# Mutating a minibinder against a Nocardiopsis DUF4440 protein

The target was a DUF4440 domain-containing protein from Nocardiopsis, possibly a single domain of it.

Target sequence: MDPTSAVHEAITAEMRLLEPDLRADPTRARALLAPDFTEYGSSGTVYDRAAILDLLQHHNSGPAVRHRPHVHHMAGRQLAPGLVQLTYTTSTTGHRSLRSSLWRQDSDHTWRCFFHQATPTRP

Starting minibinder, 67 residues: MSNIEFDPEDLEEAQKVALKHLKKYGEFTDEIYQEFKDEVKKKTKDSGVKNIEEMVEGVKNDFQDLV

Backbone model:
Amino acid sequence: MDPTSAVHEAITAEMRLLEPDLRADPTRARALLAPDFTEYGSSGTVYDRAAILDLLQHHNSGPAVRHRPHVHHMAGRQLAPGLVQLTYTTSTTGHRSLRSSLWRQDSDHTWRCFFHQATPTRP
Amino acid sequence: MSNIEFDPEDLEEAQKVALKHLKKYGEFTDEIYQEFKDEVKKKTKDSGVKNIEEMVEGVKNDFQDLV
Repeated sequence: MDPTSAVHEAITAEMRLLEPDLRADPTRARALLAPDFTEYGSSGTVYDRAAILDLLQHHNSGPAVRHRPHVHHMAGRQLAPGLVQLTYTTSTTGHRSLRSSLWRQDSDHTWRCFFHQATPTRP
Repeated sequence: MSNIEFDPEDLEEAQKVALKHLKKYGEFTDEIYQEFKDEVKKKTKDSGVKNIEEMVEGVKNDFQDLV
């Protein structure tokens, strides 16, 4: 699989993680997150995979209608074989963030995210 | 949590309240954010409140920005 294919697979996987129905299903969401997944929050909280899966499930399983955020400027770079960095912007009403994700291809050839961080900004 | 000035019990309560509001409403409009902030103020031990606004904003942003 060539470098452009690796970037496209990582982008496809990131876009799947943004889908509310996948986020509500911890089995499907877990399949896309590495066991060592870490996310740095702007509150200063460090979230591991278990914490993220719990939050995603609870956030997306309530009665409200959920919409995927609008994604802008999605870009990917293969930093090394099996290692892709994605950067993009998300926006919803009144909330805009710059995002960075790191994806690693495991020995089973599955791409899993092992790091995510967002920086909130002005819409 | 040596570098964060938030009381850990207050932070945990803010996270629970934020999750409750997001489950119910799906988003933080200005009105929903104010309701969330007011509930956190009522439920937390930090009545000094200087850092509570910073804490609730951080939690809101975290939960809107999860991978």

The site combined a helical face (target L55, L56, H58 and H59), a small polar loop (target S42 and S43) and strands bearing target Y47, H95, R99 and H116. The binder met it with helix 1, helix 3 and its C-terminal tail.

All structures and binding effects here were model predictions, and experiments might show otherwise. Each variant was compared with the parent, the best design up to that point.

## K23Q+G26L

Placed in the parent, K23Q+G26L was predicted to shift binding very unfavorably. Binder K23 had rested against target H58, while G26 had only grazed the target. No reliable pose emerged; a loop glycine may permit a turn that leucine resists.

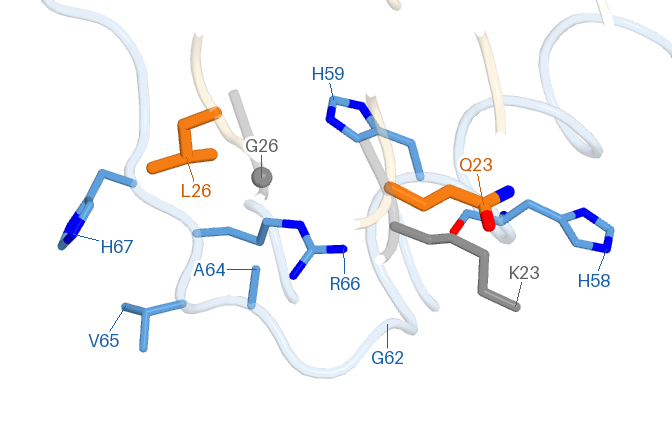
K23Q+G26L laid onto the parent's pose near target H58, H59 and R66, with old side chains gray, new ones orange and target residues blue. Throughout, dashed lines are the polar contacts of just the one model drawn; some don't hold up in repeat predictions, and the text doesn't count them.

## L22K+D62N

With L22K+D62N, the parent was expected to remain much the better binder. Binder L22 had contacted target H59, and D62 had hydrogen-bonded to target S42, S43 and Y47. The variant could not be placed reliably, perhaps because asparagine accepts hydrogen bonds less well than aspartate, or because lysine charged a nonpolar contact.

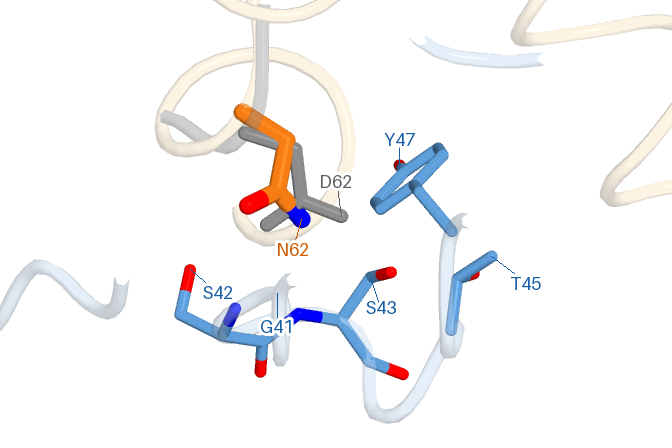
D62N laid onto the parent's pose near target S42, S43 and Y47.

## F6L+D65K

Mutant F6L+D65K showed greatly diminished predicted binding, with no dependable pose. Binder F6 had been peripheral, but D65 had formed a salt bridge with target R99 and hydrogen bonds with target H95 and S97. Reversing that charge was the likelier cause.

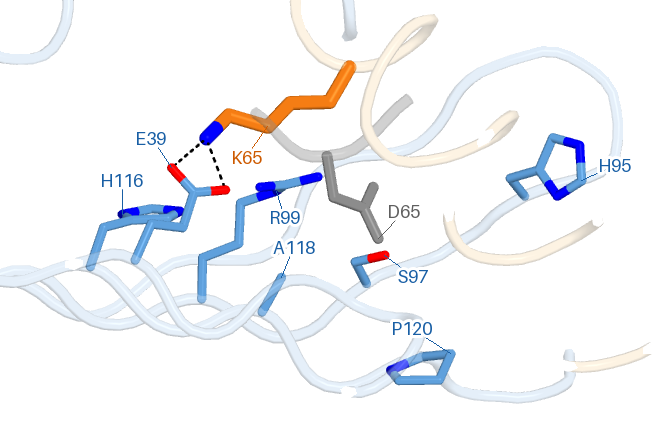
D65K near target H95, S97 and R99.

## F63Q+L66M

For F63Q+L66M, the prediction was severe impairment. Binder F63 had lain against target Y47 and L55, and L66 against target L55 and L56. The pose became uncertain, possibly because polar glutamine suited this hydrophobic patch poorly.

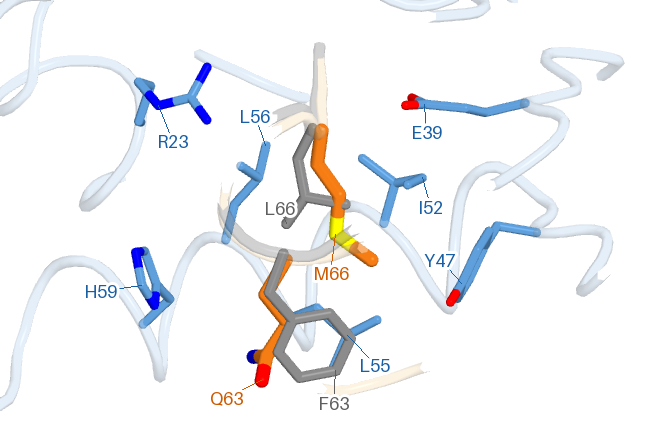
F63Q+L66M near target Y47, L55 and L56.

## I4A+F63Q

I4A+F63Q shifted modelled binding sharply for the worse, again leaving the pose unresolved. Binder I4 had made no steady target contact, so suspicion fell on F63Q, shared with the previous variant.

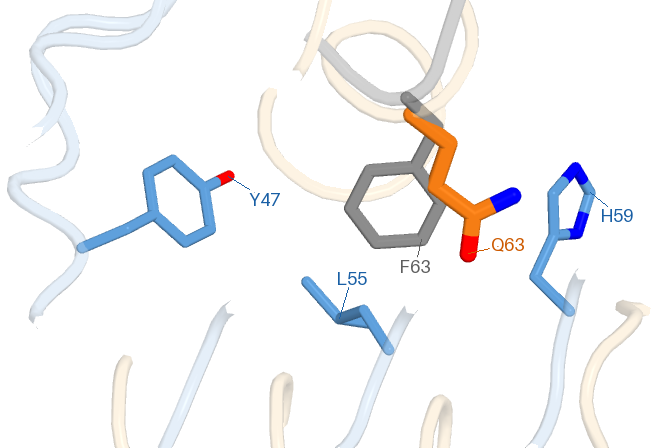
F63Q near target Y47, L55 and H59.

## N61Y+L66H

Against N61Y+L66H, the parent was predicted to be the better binder. Binder Y61 kept target H95 and P120 and reached S42, while H66 hydrogen-bonded to target H59. However, backbone hydrogen bonds to target R23, R99 and H116 disappeared, as did a bond from binder D62 to target S42, perhaps outweighing the gains.

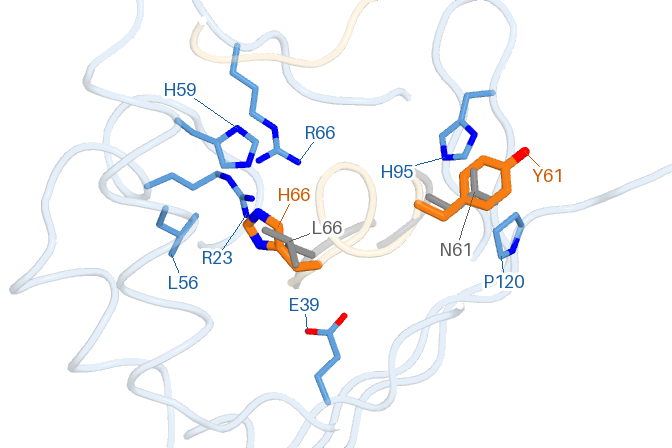
N61Y+L66H near target R23, H59, H95 and P120.

## L19A+F63L

In mutant L19A+F63L, predicted binding was roughly preserved. Binder L19 had touched target L55, H58 and H59, whereas alanine only brushed H58. Binder L63 lost target Y47 but kept L55, and Q64 gained a hydrogen bond to target H95. Position 63 apparently did not require an aromatic ring. The parent was retained.

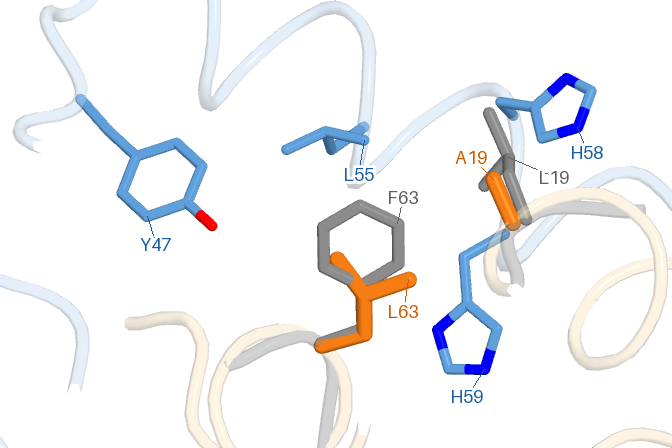
L19A+F63L near target Y47, L55, H58 and H59.

## F63A+D65Q

The forecast for F63A+D65Q was a large impairment, without a trustworthy pose. Alanine removed most of the side chain that had covered target L55, and neutral glutamine could not form a salt bridge with target R99. Either loss might have sufficed.

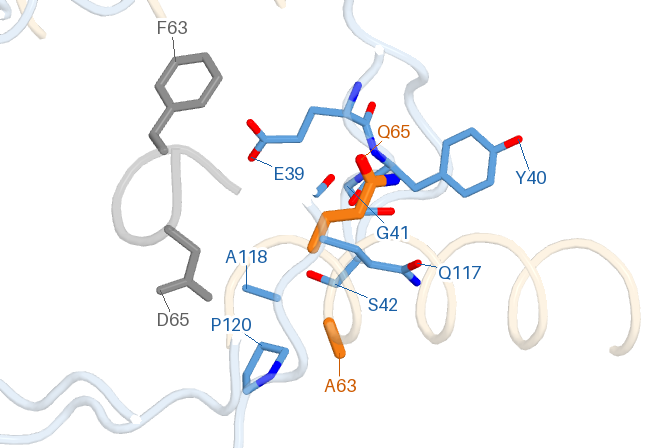
F63A+D65Q laid onto the parent's pose near target G41, S42, H116 and A118.

## K24V+D65K

Introducing K24V+D65K moved predicted binding far in the unfavorable direction. Binder K24 had only skimmed target P63 and A64. As with the earlier D65K variant, no pose was credible, consistent with repulsion between the lysine and target R99.

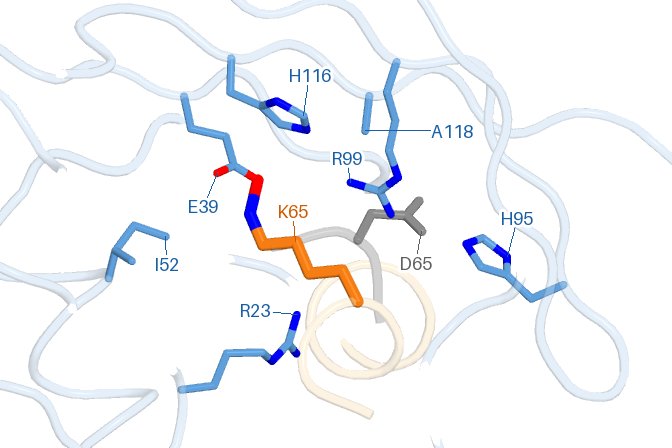
D65K near target H95, R99 and H116.

## K60V+V67E

K60V+V67E left the parent much the stronger predicted binder, and its own placement was uncertain. Binder K60 had scarcely met target H95, but V67 had nestled against target F37 and H116. Glutamate probably fitted that partly nonpolar pocket badly.

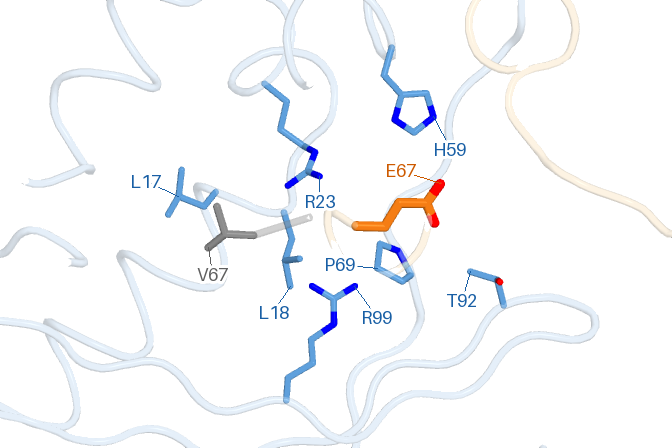
V67E laid onto the parent's pose near target L17, L18, R23 and R99.

## V59Y+L66I

Mutant V59Y+L66I had greatly diminished computed binding. Binder Y59 leaned on target S43, I66 added target I52 to its neighbors, and K23 gained a salt bridge with target D54. Binder residues 64 and 66 lost backbone hydrogen bonds to target R99, but the contacts did not explain so large a drop.

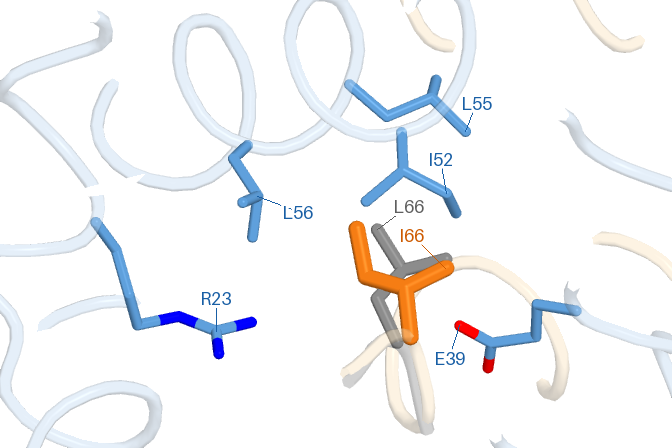
L66I near target R23, I52, L55 and L56.

## L22F+L66A

For L22F+L66A, the prediction was improvement. Binder F22 spanned target H58 and H59, where leucine had reached only H59, and its backbone hydrogen bond moved from target R66 to S61. Binder A66 kept target R23 and L55 but released L56 and R99. Binder V67 gained target L17 and the F63 backbone bonded to target H59, although Q64 and D65 lost backbone bonds to target R99 and H116, respectively.

The ring may have covered the histidines better, or alanine may have let the tail settle. Both mutations were carried into the new parent.

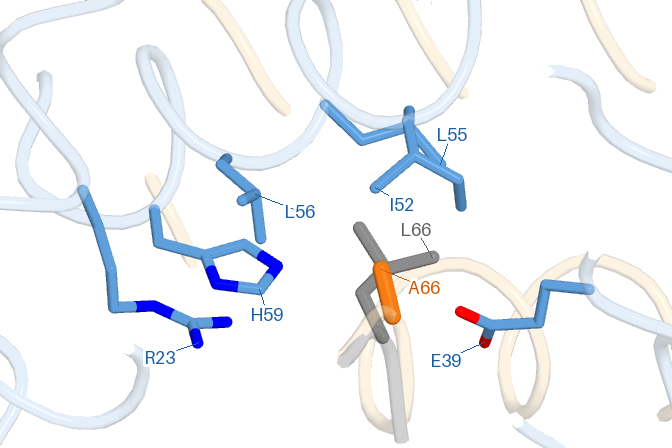
L66A near target R23, L55 and L56.

## G58A+N61F

Placed in this parent, G58A+N61F was predicted to shift binding favorably. Binder A58 made firm contact with target S42 and S43, which glycine had only grazed, and alanine also generally stabilizes helices. Binder F61 kept target H95 and P120, whose rings plausibly suited a broad nonpolar face. Hydrogen bonds from binder K23 to target S61 and from D62 to the target S42 side chain were lost. Both mutations were carried forward, their contributions unseparated.

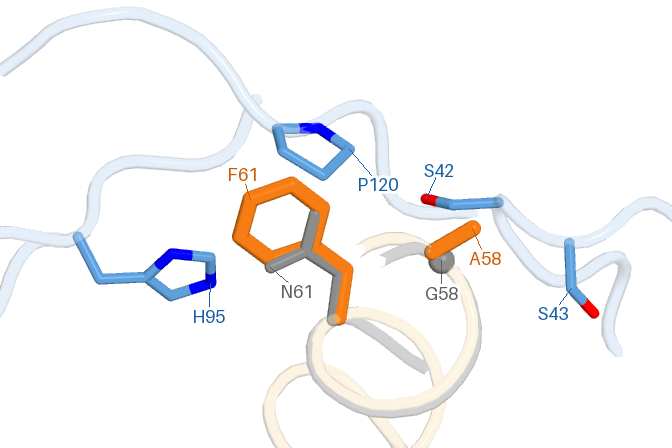
G58A+N61F near target S42, S43, H95 and P120.

## L11H+F61R

Compared with L11H+F61R, the parent was expected to bind far better. Binder position 11 stayed marginal, while R61 abandoned target H95 and P120, making a backbone hydrogen bond to target S42. The pose shifted, and helix 1 lost contacts with target T45, H58 and G62. Losing the ring may have unseated the binder.

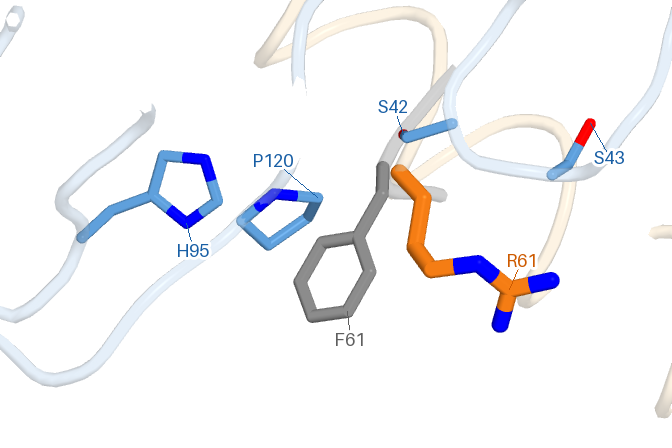
F61R near target S42, H95 and P120.

## K23L+V67D

In mutant K23L+V67D, predicted binding fell steeply and the pose was undetermined. Binder K23 had contacted target H58, and V67 now sat among target L17, F37, I52, L56 and H116. Burying aspartate there was probably costly.

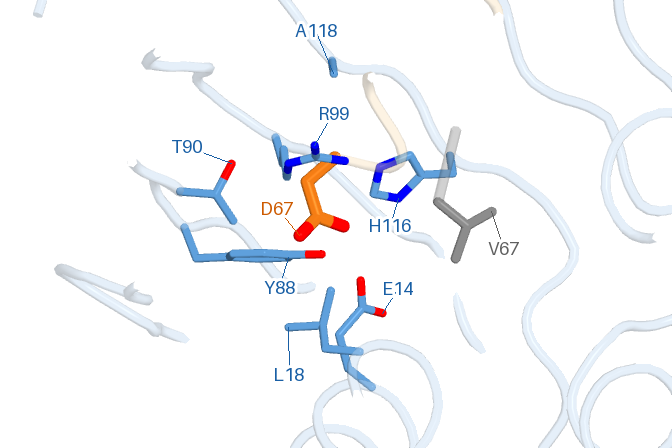
V67D laid onto the parent's pose near target E14, L18, Y88 and R99.

## F63Q+V67L

The modelled verdict on F63Q+V67L was heavy impairment, with no convincing pose. Glutamine again replaced the binder's hydrophobic contact with target L55. Since F63Q had accompanied such losses before, little could be concluded about leucine at 67.

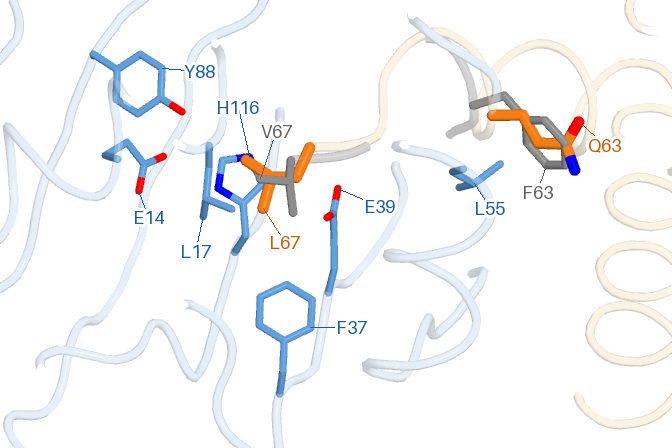
F63Q+V67L near target L17, F37, L55 and H116.

## E27K+V67E

Adding E27K+V67E shifted predicted binding unfavorably. Binder K27 lost the salt bridge to target R66 and touched target A64 instead. Binder E67 hydrogen-bonded to target Y88 and H116, but gave up target F37, I52, L56 and R23 and approached the like-charged target E14. The new bonds apparently did not repay these costs.

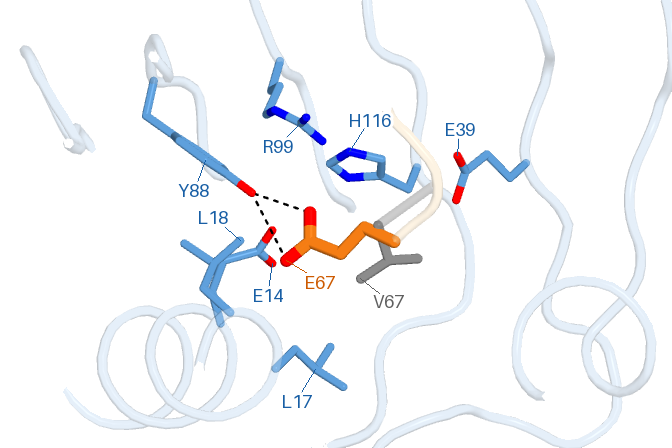
V67E near target E14, L17, Y88 and H116.

## G26N+D62Y

With G26N+D62Y, the parent remained by far the better predicted binder. Binder G26 had made a backbone hydrogen bond with target N60, and D62 had fitted against the target's serine loop and Y47. No pose could be trusted; tyrosine was plausibly too bulky and lacked the charge.

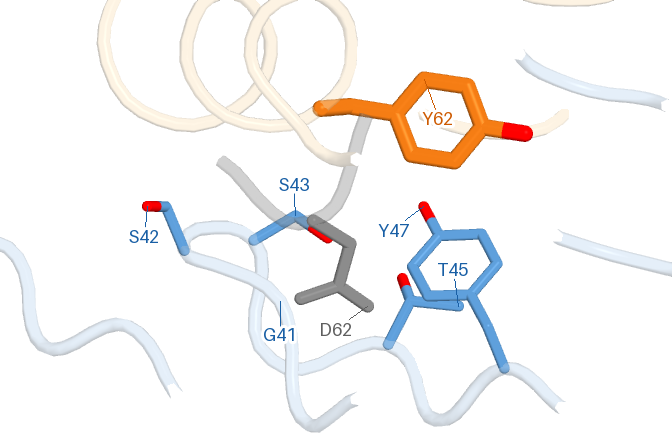
D62Y near target S42, S43 and Y47.

## D62S+D65Y

Mutant D62S+D65Y showed much weaker predicted binding and no settled pose. It removed both binder carboxylates, which had engaged the target's serine loop and R99, and neutral hydroxyls seemed poor substitutes.

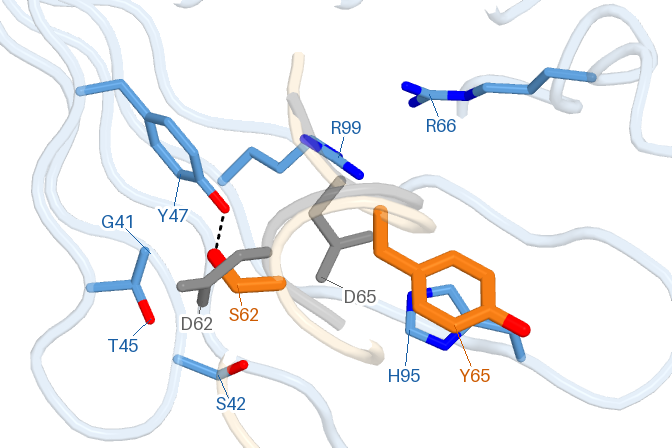
D62S+D65Y near target S42, Y47, H95 and R99.

## What the predictions favored

The best design carried L22F+G58A+N61F+L66A. It was predicted to bind better than the starting design, and its interface was modelled with confidence.

Final sequence: MSNIEFDPEDLEEAQKVALKHFKKYGEFTDEIYQEFKDEVKKKTKDSGVKNIEEMVEAVKFDFQDAV

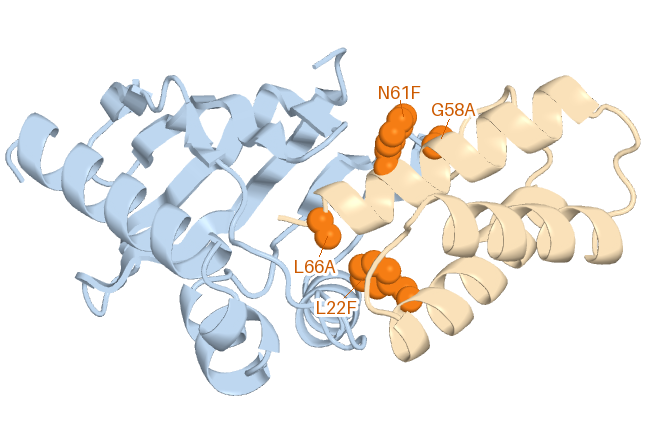
The final complex, with the target pale blue, the binder pale orange and side chains that differ from the start as orange spheres.

Because mutations came in pairs, preferences at single positions remained inferences. The predictions favored aspartate at binder 62, facing target S42, S43 and Y47, and at binder 65, facing target H95, S97 and R99. Every variant replacing either fared far worse.

Around these polar anchors, they favored nonpolar side chains: phenylalanine or leucine at binder 63 against target L55, and valine at 67 beside target L17 and F37. Phenylalanine at binder 22 over target H58 and H59 was favored together with alanine at 66, as was phenylalanine at 61 over target H95 and P120 with alanine at 58.

The predictions argued against glutamine at binder 63, acids at 67 and positive charge at 22, 61 or 65. More tentatively, they favored leaving binder K23, G26 and E27 in place.